# Nanobody mutations against a bacterial transcriptional regulator

Target, a bacterial transcriptional regulator: MADKKIVDEIHKIANRRGNGQLRREIWADQYGVVTRYNLAYINHRLSQGDNGRVIGYDNAHGFHHRHYLGGIEAVDFISFEQIEDCFQKDWTSLRRN

Starting nanobody, numbered sequentially along the chain: AVQLQASGGGFVQPGGSLRLSCAASGFTFRRSIMGWFRQAPGKEREFVSSIIISLGITNYADSVKGRFTISRDNSKNTVYLQMNSLRAEDTATYYCAKIEAIGLGIRRFYWGQGTQVTVSS

The two are predicted to dock like this:
């Protein structure tokens, strides 16, 4: 079944929170089950590669994976909310202290 | 264990209204997708409506769009189905469901007990 993009958001991050922006793209089937996602934290001050993507989670190419500071690794999928929790923890951990 | 308790069914005349409730327990409600399905005798169980609890995003089958409204109450771990402008073809056993993604393209349904809705003059 064709899925629909149900979330397509860009959120700018205040300078005091580390600057940059968050991109959230979420697709779901007719039941509302998330079938595809792309969560990205983009900050050109922190990353010169990967079009500025510092942190990312997506399931392109048939598996779930994490982009972290230029590296990529497969991740186990438990739930989409767990993916969102991981994403939030990752990008917030990069705040300046 | 997943537990889903549906209630609120009954007899109603065409054009009437009913509100179904589904109390949920045994899982993290706020991280779930909840839905309603229905099954008339001799027919396959069909999708009626769903809600992504965390986001409040709803979906409806075309046959009920505009007449039925799904909602949730996070404090009571409960979903509701407000059914307005009921028709004879809405007669069915209605089932509350938890809808779970367990892998790429794989969905699992957990079913509650059904509640009967009968629309007849």
């Amino acid at each position: 079944m064709a899925d629909k993009k149900i979330v397509d958001e860009i959120h700018k991050i205040a300078n005091r929170r580390g600057n940059g922006q968050l991109r959230r793209e979420i697709w779901a089937d007719q039941y509302g089950v998330v079938t595809r996602y792309n969560l990205a934290y983009i900050n050109h001050r922190l990353s010169q590669g990967d079009n500025g993507r510092v942190i990312g989670y997506d399931n392109a190419h048939g598996f779930h994976h994490r982009h972290y500071l230029g590296g990529i690794e497969a991740v186990d999928f438990i739930s989409f909310e767990q993916i969102e929790d991981c994403f939030q923890k990752d990008w917030t951990s990069l705040r300046r202290n | 264990a997943v537990q889903l308790q549906a209630s609120g069914g009954g007899f109603v005349q065409p054009g009437g209204s009913l509100r179904l409730s589904c109390a949920a327990s045994g899982f993290t409600f706020r991280r779930s997708i909840m839905g309603w399905f229905r099954q008339a005798p001799g027919k396959e169980r069909e999708f009626v409506s769903s809600i992504i609890i965390s986001l409040g995003i709803t979906n409806y089958a075309d046959s009920v769009k505009g007449r039925f409204t799904i909602s949730r109450d996070n404090s009571k771990n409960t979903v509701y189905l407000q059914m307005n402008s009921l028709r004879a073809e809405d007669t069915a056993t209605y089932y509350c469901a938890k809808i779970e993604a367990i892998g790429l393209g794989i969905r699992r349904f957990y079913w509650g007990q059904g509640t009967q809705v009968t629309v007849s003059s």

All structures and binding effects described here come from computed models of the complex, not from measurement.

## Mutant 1: p.Ile33Gln, p.Ser50Thr, p.Ile57Phe

In the starting design, which is the first baseline, binder Ile33 rests on target Gly32 and Val33. Binder Ser50 touches target Tyr31 and hydrogen-bonds to its backbone, and binder Ile57 meets target Ile6. Under these three mutations, the predicted interface becomes far weaker, and the baseline stays.

No reliable pose emerges. Lost hydrophobic contact at 33 or crowding at 50 or 57 could be responsible.

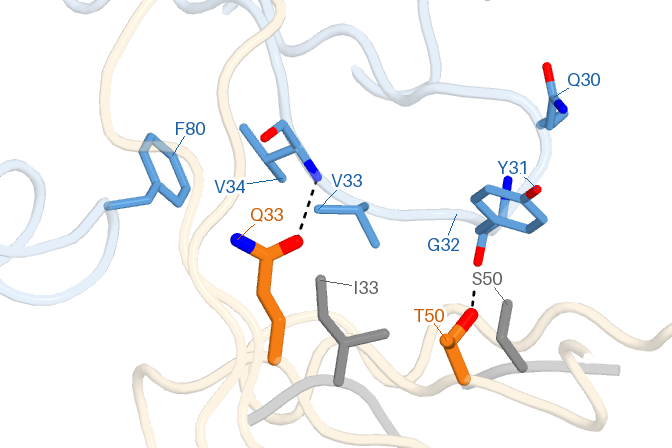
Close-up of p.Ile33Gln and p.Ser50Thr near target Tyr31, Gly32 and Val33, with old side chains gray, new ones orange and target residues blue. Dashes in these pictures mark polar contacts in a single prediction; the text counts only contacts that most of the models share.

## Mutant 2: p.Arg31Asp, p.Asn59His

Binder Arg31, in CDR1, lies against target Glu81 and forms a salt bridge with Asp85. Binder Asn59, in CDR2, touches target Gln30. The double mutant is predicted to bind the target better and becomes the baseline.

His59 keeps the Gln30 contact. Asp31 sits near the like charge of Glu81, normally a penalty, but binder Arg30 now touches Glu81 and takes over the Asp85 bridge, while binder Ser54 hydrogen-bonds to Glu81. These neighbours may outweigh the repulsion, though neither mutation is isolated.

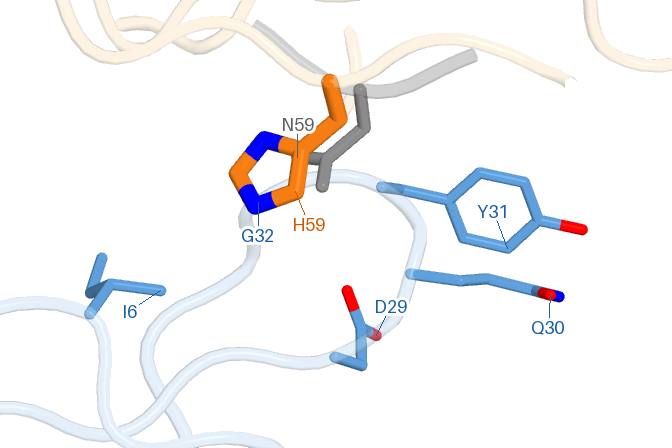
Close-up of p.Asn59His near target Asp29, Gln30 and Tyr31.

## Mutant 3: p.Asp31Trp, p.Ile33Val

Both sites are in CDR1, with binder Asp31 against target Glu81 and binder Ile33 against target Gly32 and Val33. The prediction marks this mutant as strongly affinity-lowering, and it is dropped.

Its placement on the target is uncertain. The bulky indole may not fit this version of the loop, but the pair alone cannot show which mutation is costly.

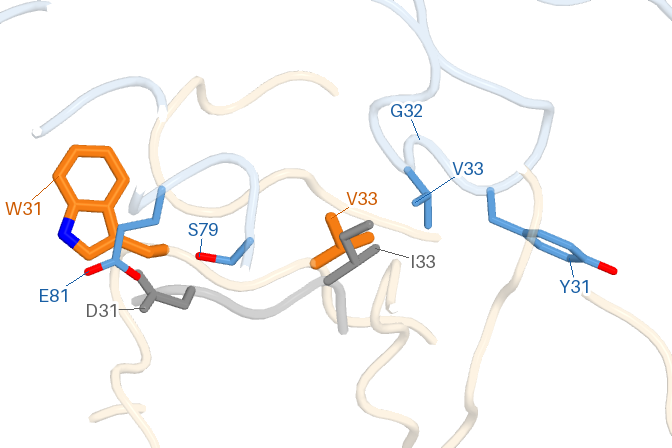
Close-up of p.Ile33Val and p.Asp31Trp near target Gly32, Val33 and Glu81.

## Mutant 4: p.Ile33Arg, p.Phe109Ala

Binder Ile33 covers target Gly32 and Val33, and Phe109 in CDR3 lies against target Tyr31. According to the prediction, these mutations make the binder much worse at holding the target, so neither is kept.

The model finds no dependable pose. Putting a charge on a nonpolar patch and taking an aromatic partner from Tyr31 are both plausible costs.

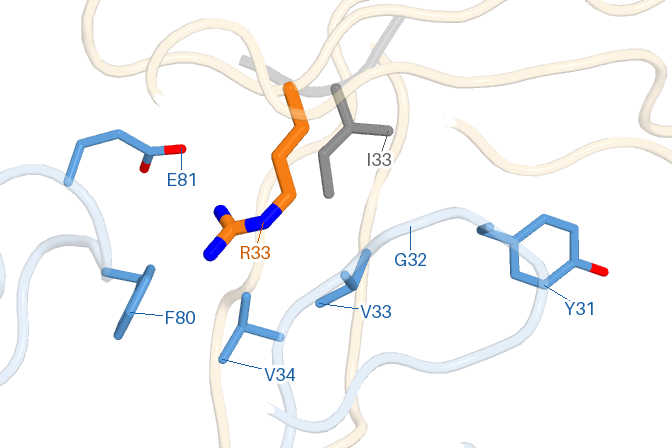
Close-up of p.Ile33Arg near target Gly32, Val33 and Val34.

## Mutant 5: p.Arg30Thr, p.Arg107Lys

Binder Arg30 touches target Glu81 and pairs with Asp85. Arg107 in CDR3 pairs with target Asp29 and leans on Tyr31 and Val33. Following these mutations, predicted binding is reduced, and the baseline holds.

Lys107 retains the salt bridge and both neighbouring contacts, whereas Thr30 has no stable partner, and binder Asp31 and Ser54 stop packing against Glu81. New contacts, from binder His59 to target Tyr31 and binder Leu104 to target Asn59, do not compensate. The looser grip on the acidic helix is the likelier cause.

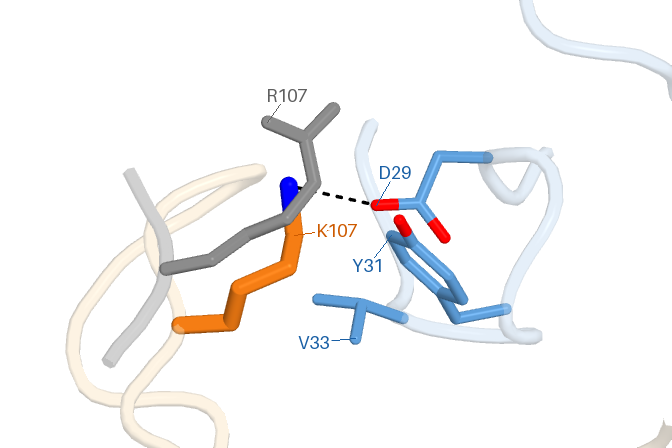
Close-up of p.Arg107Lys near target Asp29, Tyr31 and Val33.

## Mutant 6: p.Phe29Leu, p.Asp31Arg, p.His59Asn

Phe29 in CDR1 has no lasting target contact. Binder Asp31 and His59, which touch target Glu81 and Gln30 respectively, revert to their starting residues. With this set, the binder ends up binding worse in the model, and the baseline is unchanged.

The pose is unresolved. Undoing the gain of mutant 2 could explain the loss, leaving the effect of Leu29 unknown.

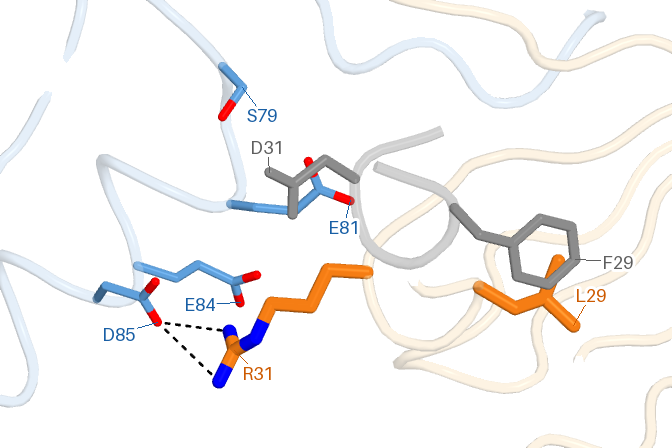
Close-up of p.Asp31Arg and p.Phe29Leu near target Glu81, Glu84 and Asp85.

## Mutant 7: p.Asp31Trp

Binder Asp31, next to target Glu81, is the only residue changed. Under p.Asp31Trp, the modelled interface becomes far weaker, and the mutant is set aside.

There is no trustworthy pose to inspect. Tryptophan alone is enough to harm this baseline despite removing a like charge, which suggests that the surrounding loop cannot position it usefully.

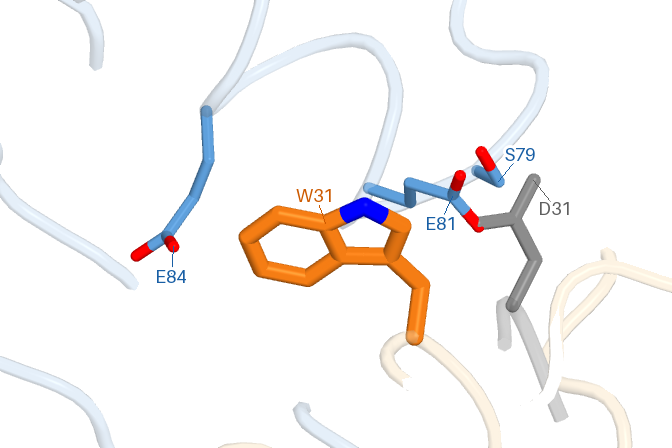
Close-up of p.Asp31Trp near target Ser79, Glu81 and Glu84.

## Mutant 8: p.Asp31Thr

A small, neutral, branched side chain replaces binder Asp31 beside target Glu81. The p.Asp31Thr mutant is predicted to bind the target far worse, so Asp31 stays.

The model cannot place this binder with confidence. Since threonine is small, bulk is unlikely to be the whole problem at 31. Aspartate may support the loop arrangement that brings binder Arg30 to the helix.

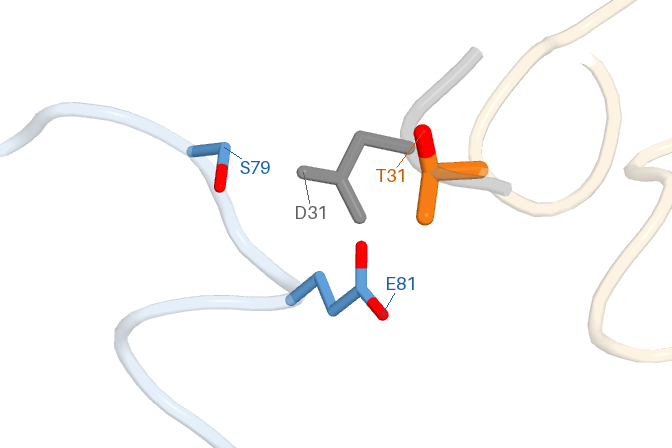
Close-up of p.Asp31Thr near target Ser79 and Glu81.

## Mutant 9: p.Arg30Ile, p.Leu104Gln

Binder Arg30 engages target Glu81 and Asp85, while Leu104 in CDR3 only grazes target Thr35, Asn59 and Gly62. This mutant is computed to be strongly affinity-lowering and is discarded.

No clear binding geometry results. Isoleucine cannot form the Asp85 salt bridge, a likely cost that agrees with mutant 5, although Gln104 may contribute.

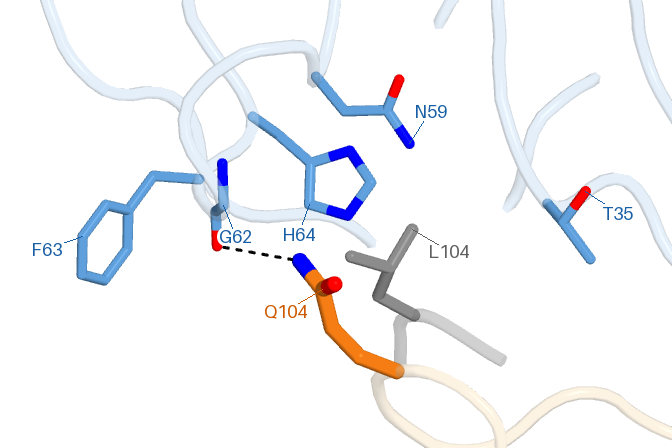
Close-up of p.Leu104Gln near target Thr35, Asn59 and Gly62.

## Mutant 10: p.Arg30Glu, p.Ile57His

Binder Arg30, the partner of target Asp85, reverses its charge, and binder Ile57, against target Ile6, becomes more polar. According to the prediction, the pair makes the binder worse at holding the target, and the baseline remains.

The new contacts cannot be read reliably. Glu30 would presumably be repelled by target Glu81 and Asp85, and histidine may suit Ile6 less well.

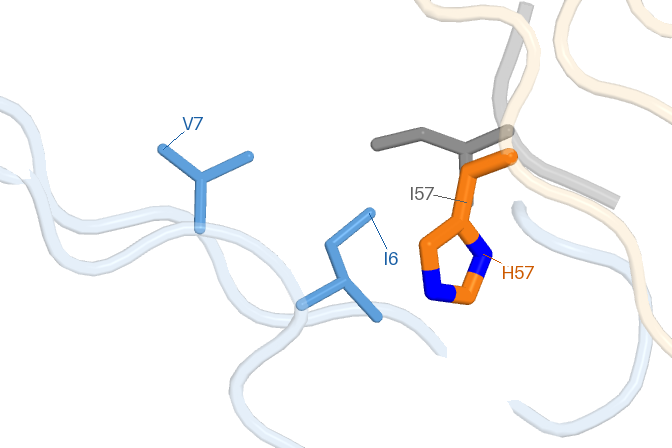
Close-up of p.Ile57His near target Ile6 and Val7.

## Mutant 11: p.Asp31Trp, p.His59Asn, p.Gly103Phe

Binder Asp31 touches target Glu81, binder His59 touches target Gln30, and Gly103 in CDR3 has no consistent partner. Following these mutations, predicted binding is sharply reduced, and none is carried forward.

The pose is again uncertain. Trp31 could account for the loss, as in mutant 7, and replacing a flexible glycine might also strain CDR3.

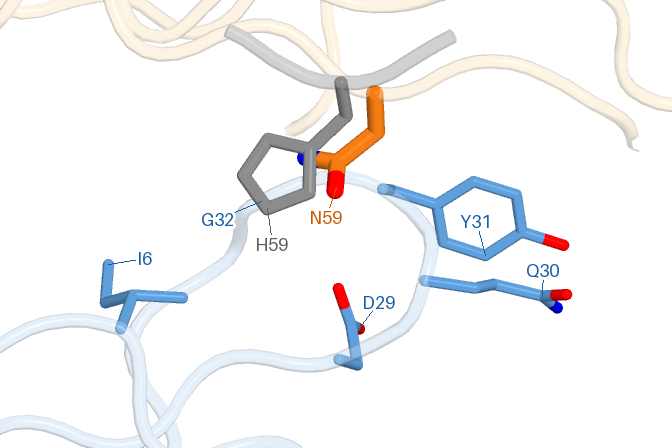
Close-up of p.His59Asn near target Gln30, Tyr31 and Gly32.

## Mutant 12: p.Arg30Asn, p.Ser50Leu, p.His59Ile

Binder Arg30 bridges to target Asp85. In CDR2, Ser50 hydrogen-bonds to the backbone of target Tyr31, and His59 meets target Gln30. With these mutations, the binder ends up binding far worse in the model, leaving the baseline in place.

No convincing pose is found. Asparagine lacks the charge for the bridge and leucine lacks the hydroxyl for the hydrogen bond, so two polar anchors are probably lost together.

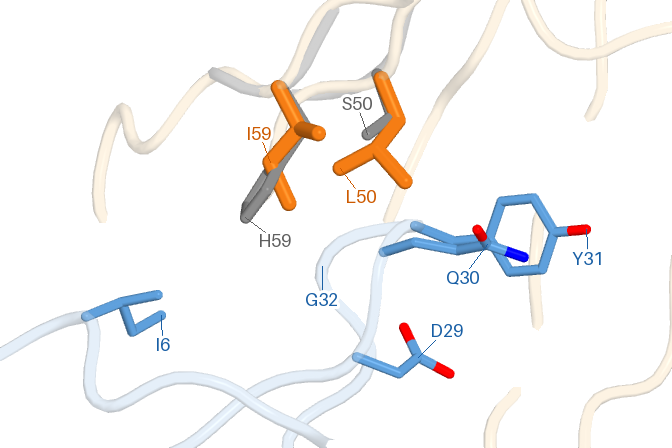
Close-up of p.His59Ile and p.Ser50Leu near target Gln30 and Tyr31, with the mutant laid onto the earlier design's pose.

## Mutant 13: p.Ile33Val

Binder Ile33, resting on target Gly32 and Val33, is shortened by one carbon. Under p.Ile33Val, the predicted interface becomes stronger, and this is the new baseline.

The valine keeps both contacts. Binder Ile99 now reaches target Val33, and binder Asp31 touches and hydrogen-bonds to target Ser79. The smaller hydrophobic side chain may let the surfaces settle closer. Together with mutant 7, this points to tryptophan as the liability in mutant 3.

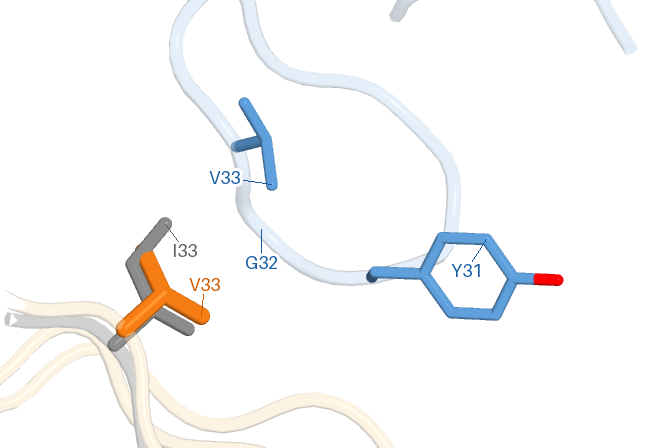
Close-up of p.Ile33Val near target Tyr31, Gly32 and Val33.

## Mutant 14: p.Ile52Pro, p.Leu104Ile

Ile52 in CDR2 sits against target Gly32, and binder Leu104 now rests on target Gly62. This mutant is expected to bind the target far worse and is not retained.

Its bound position is unclear. Proline may distort the CDR2 backbone, or the different branching of isoleucine may disturb CDR3.

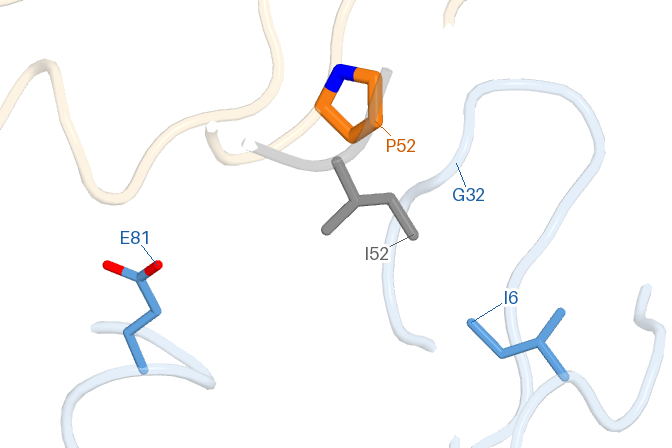
Close-up of p.Ile52Pro near target Ile6, Gly32 and Glu81.

## Mutant 15: p.Phe29Gly, p.Asp31Trp, p.His59Asn

Binder Phe29 still has no stable contact. Binder Asp31 hydrogen-bonds to target Ser79 beside Glu81, and binder His59 now touches target Gly32. The prediction marks this mutant as affinity-enhancing, and all three mutations enter the baseline.

Trp31 lies against target Ile6, Ile26, Val34 and Phe80, a hydrophobic group suited to an indole. It also touches Glu81 and Glu84, with a backbone hydrogen bond to the first and a hydrogen bond to the second. Binder Arg30 adds a backbone hydrogen bond to Glu81 and a salt bridge to Glu84. Binder Gly29 brushes Glu81 as Ser54 leaves it, binder Asn59 meets target Gln30, and binder Ser50 again packs against target Tyr31.

Tryptophan accompanies large predicted losses in mutants 3, 7 and 11, all of which keep Phe29. Glycine may free the loop to seat the indole. That remains an inference, because this design differs from mutant 3 at both 29 and 59.

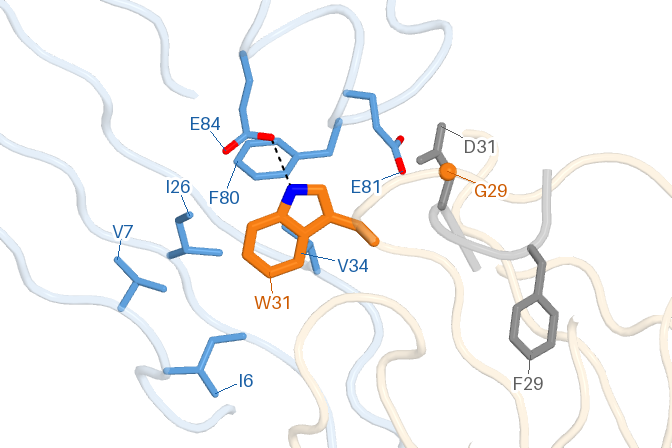
Close-up of p.Asp31Trp and p.Phe29Gly near target Ile6, Ile26, Val34, Phe80, Glu81 and Glu84, with the old binder laid onto the new pose.

## Mutant 16: p.Arg107Lys

Binder Arg107 forms a salt bridge with target Asp29. According to the prediction, p.Arg107Lys leaves the binder about as good at holding the target, and the baseline keeps arginine.

Lysine preserves the bridge and lies along target Tyr31 and Val33, so either long cationic side chain seems adequate. This supports attributing the loss in mutant 5 to position 30, though the baselines differ.

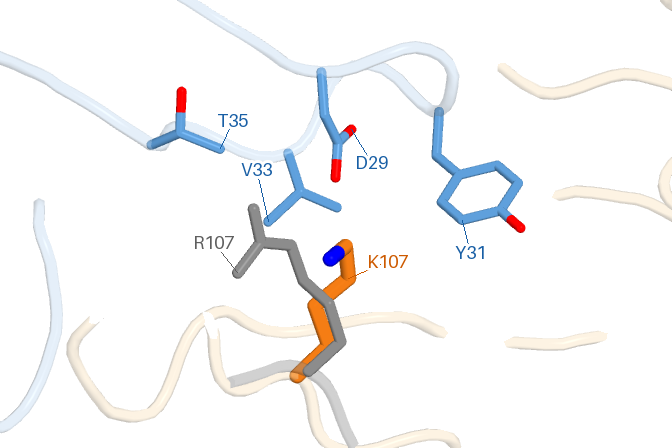
Close-up of p.Arg107Lys near target Asp29, Tyr31, Val33 and Thr35.

## Mutant 17: p.Ile53Val, p.Ala101Gly

Ile53 in CDR2 makes no persistent contact, and Ala101 in CDR3 touches target Phe77. With both trimmed, the binder ends up binding better in the model, and the pair joins the baseline.

Val53 also lacks a steady partner, and Gly101 only skims target Val33 and Phe77. The contacts do not explain the gain, and neither mutation can be credited alone.

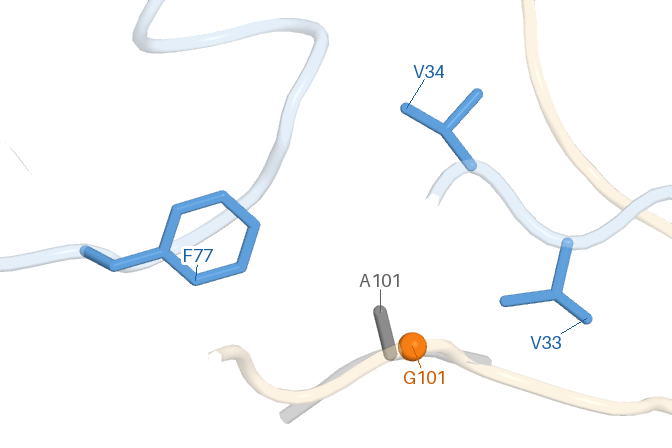
Close-up of p.Ala101Gly near target Val33, Val34 and Phe77.

## Mutant 18: p.Gly29His, p.Trp31Gln

Binder Gly29 lightly contacts target Glu81, while binder Trp31 spans the hydrophobic group and bonds to Glu81 and Glu84. Following these mutations, predicted binding is greatly reduced, and the baseline stands.

His29 just reaches target Ile78, and Gln31 keeps only a faint contact with Glu81. Binder Arg30 loses its backbone hydrogen bond, and binder Ser50 and Asn59 lose their packing against target Tyr31 and Gln30. Removing the indole is the likely main cost, although losing the glycine may also matter.

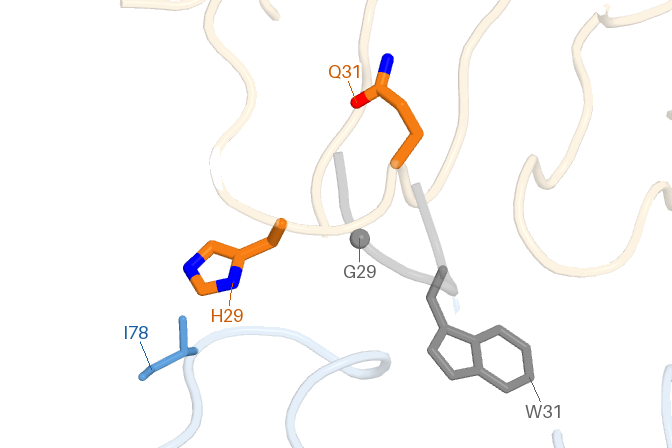
Close-up of p.Trp31Gln and p.Gly29His near target Ile78, with the old binder laid onto the new pose.

## The final design and what the target favors

The best design is mutant 17, which differs from the start by p.Phe29Gly, p.Arg31Trp, p.Ile33Val, p.Ile53Val and p.Ala101Gly. It is predicted to bind far better than the starting nanobody, with moderate confidence in the modelled interface.

Final sequence: AVQLQASGGGFVQPGGSLRLSCAASGFTGRWSVMGWFRQAPGKEREFVSSIIVSLGITNYADSVKGRFTISRDNSKNTVYLQMNSLRAEDTATYYCAKIEGIGLGIRRFYWGQGTQVTVSS

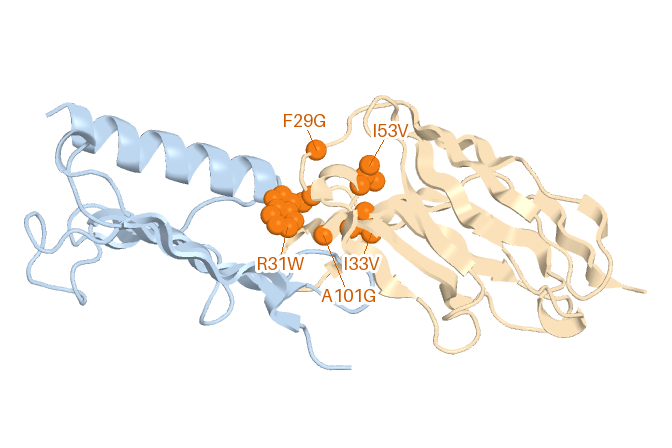
The whole final complex, with the target pale blue, the binder pale orange and side chains that differ from the start as orange spheres.

The predictions favor a binder that holds two neighbouring surfaces. One is the target loop around Tyr31, which binder Phe37, Phe47, Ile99 and Phe109 surround with hydrophobic side chains. Binder Ser50 supplies a small hydroxyl group for the loop backbone, binder Val33 and Ile52 cover target Gly32, and arginine or lysine at 107 pairs with target Asp29.

The other is the target's acidic helix and the hydrophobic patch beside it. Here the predictions favor binder Arg30 for target Glu84 and Asp85, and binder Trp31 for target Ile6, Ile26, Val34 and Phe80. The tryptophan is favored only in designs that also carry binder Gly29, Val33 and Asn59, so these are best kept together.

The predictions argue against introducing Trp31 on its own. They also disfavor a neutral or acidic residue at 30, a long polar one at 33, extra bulk at 50, proline at 52 and loss of the ring at 109, although each of these cautions rests on mutants carrying several mutations.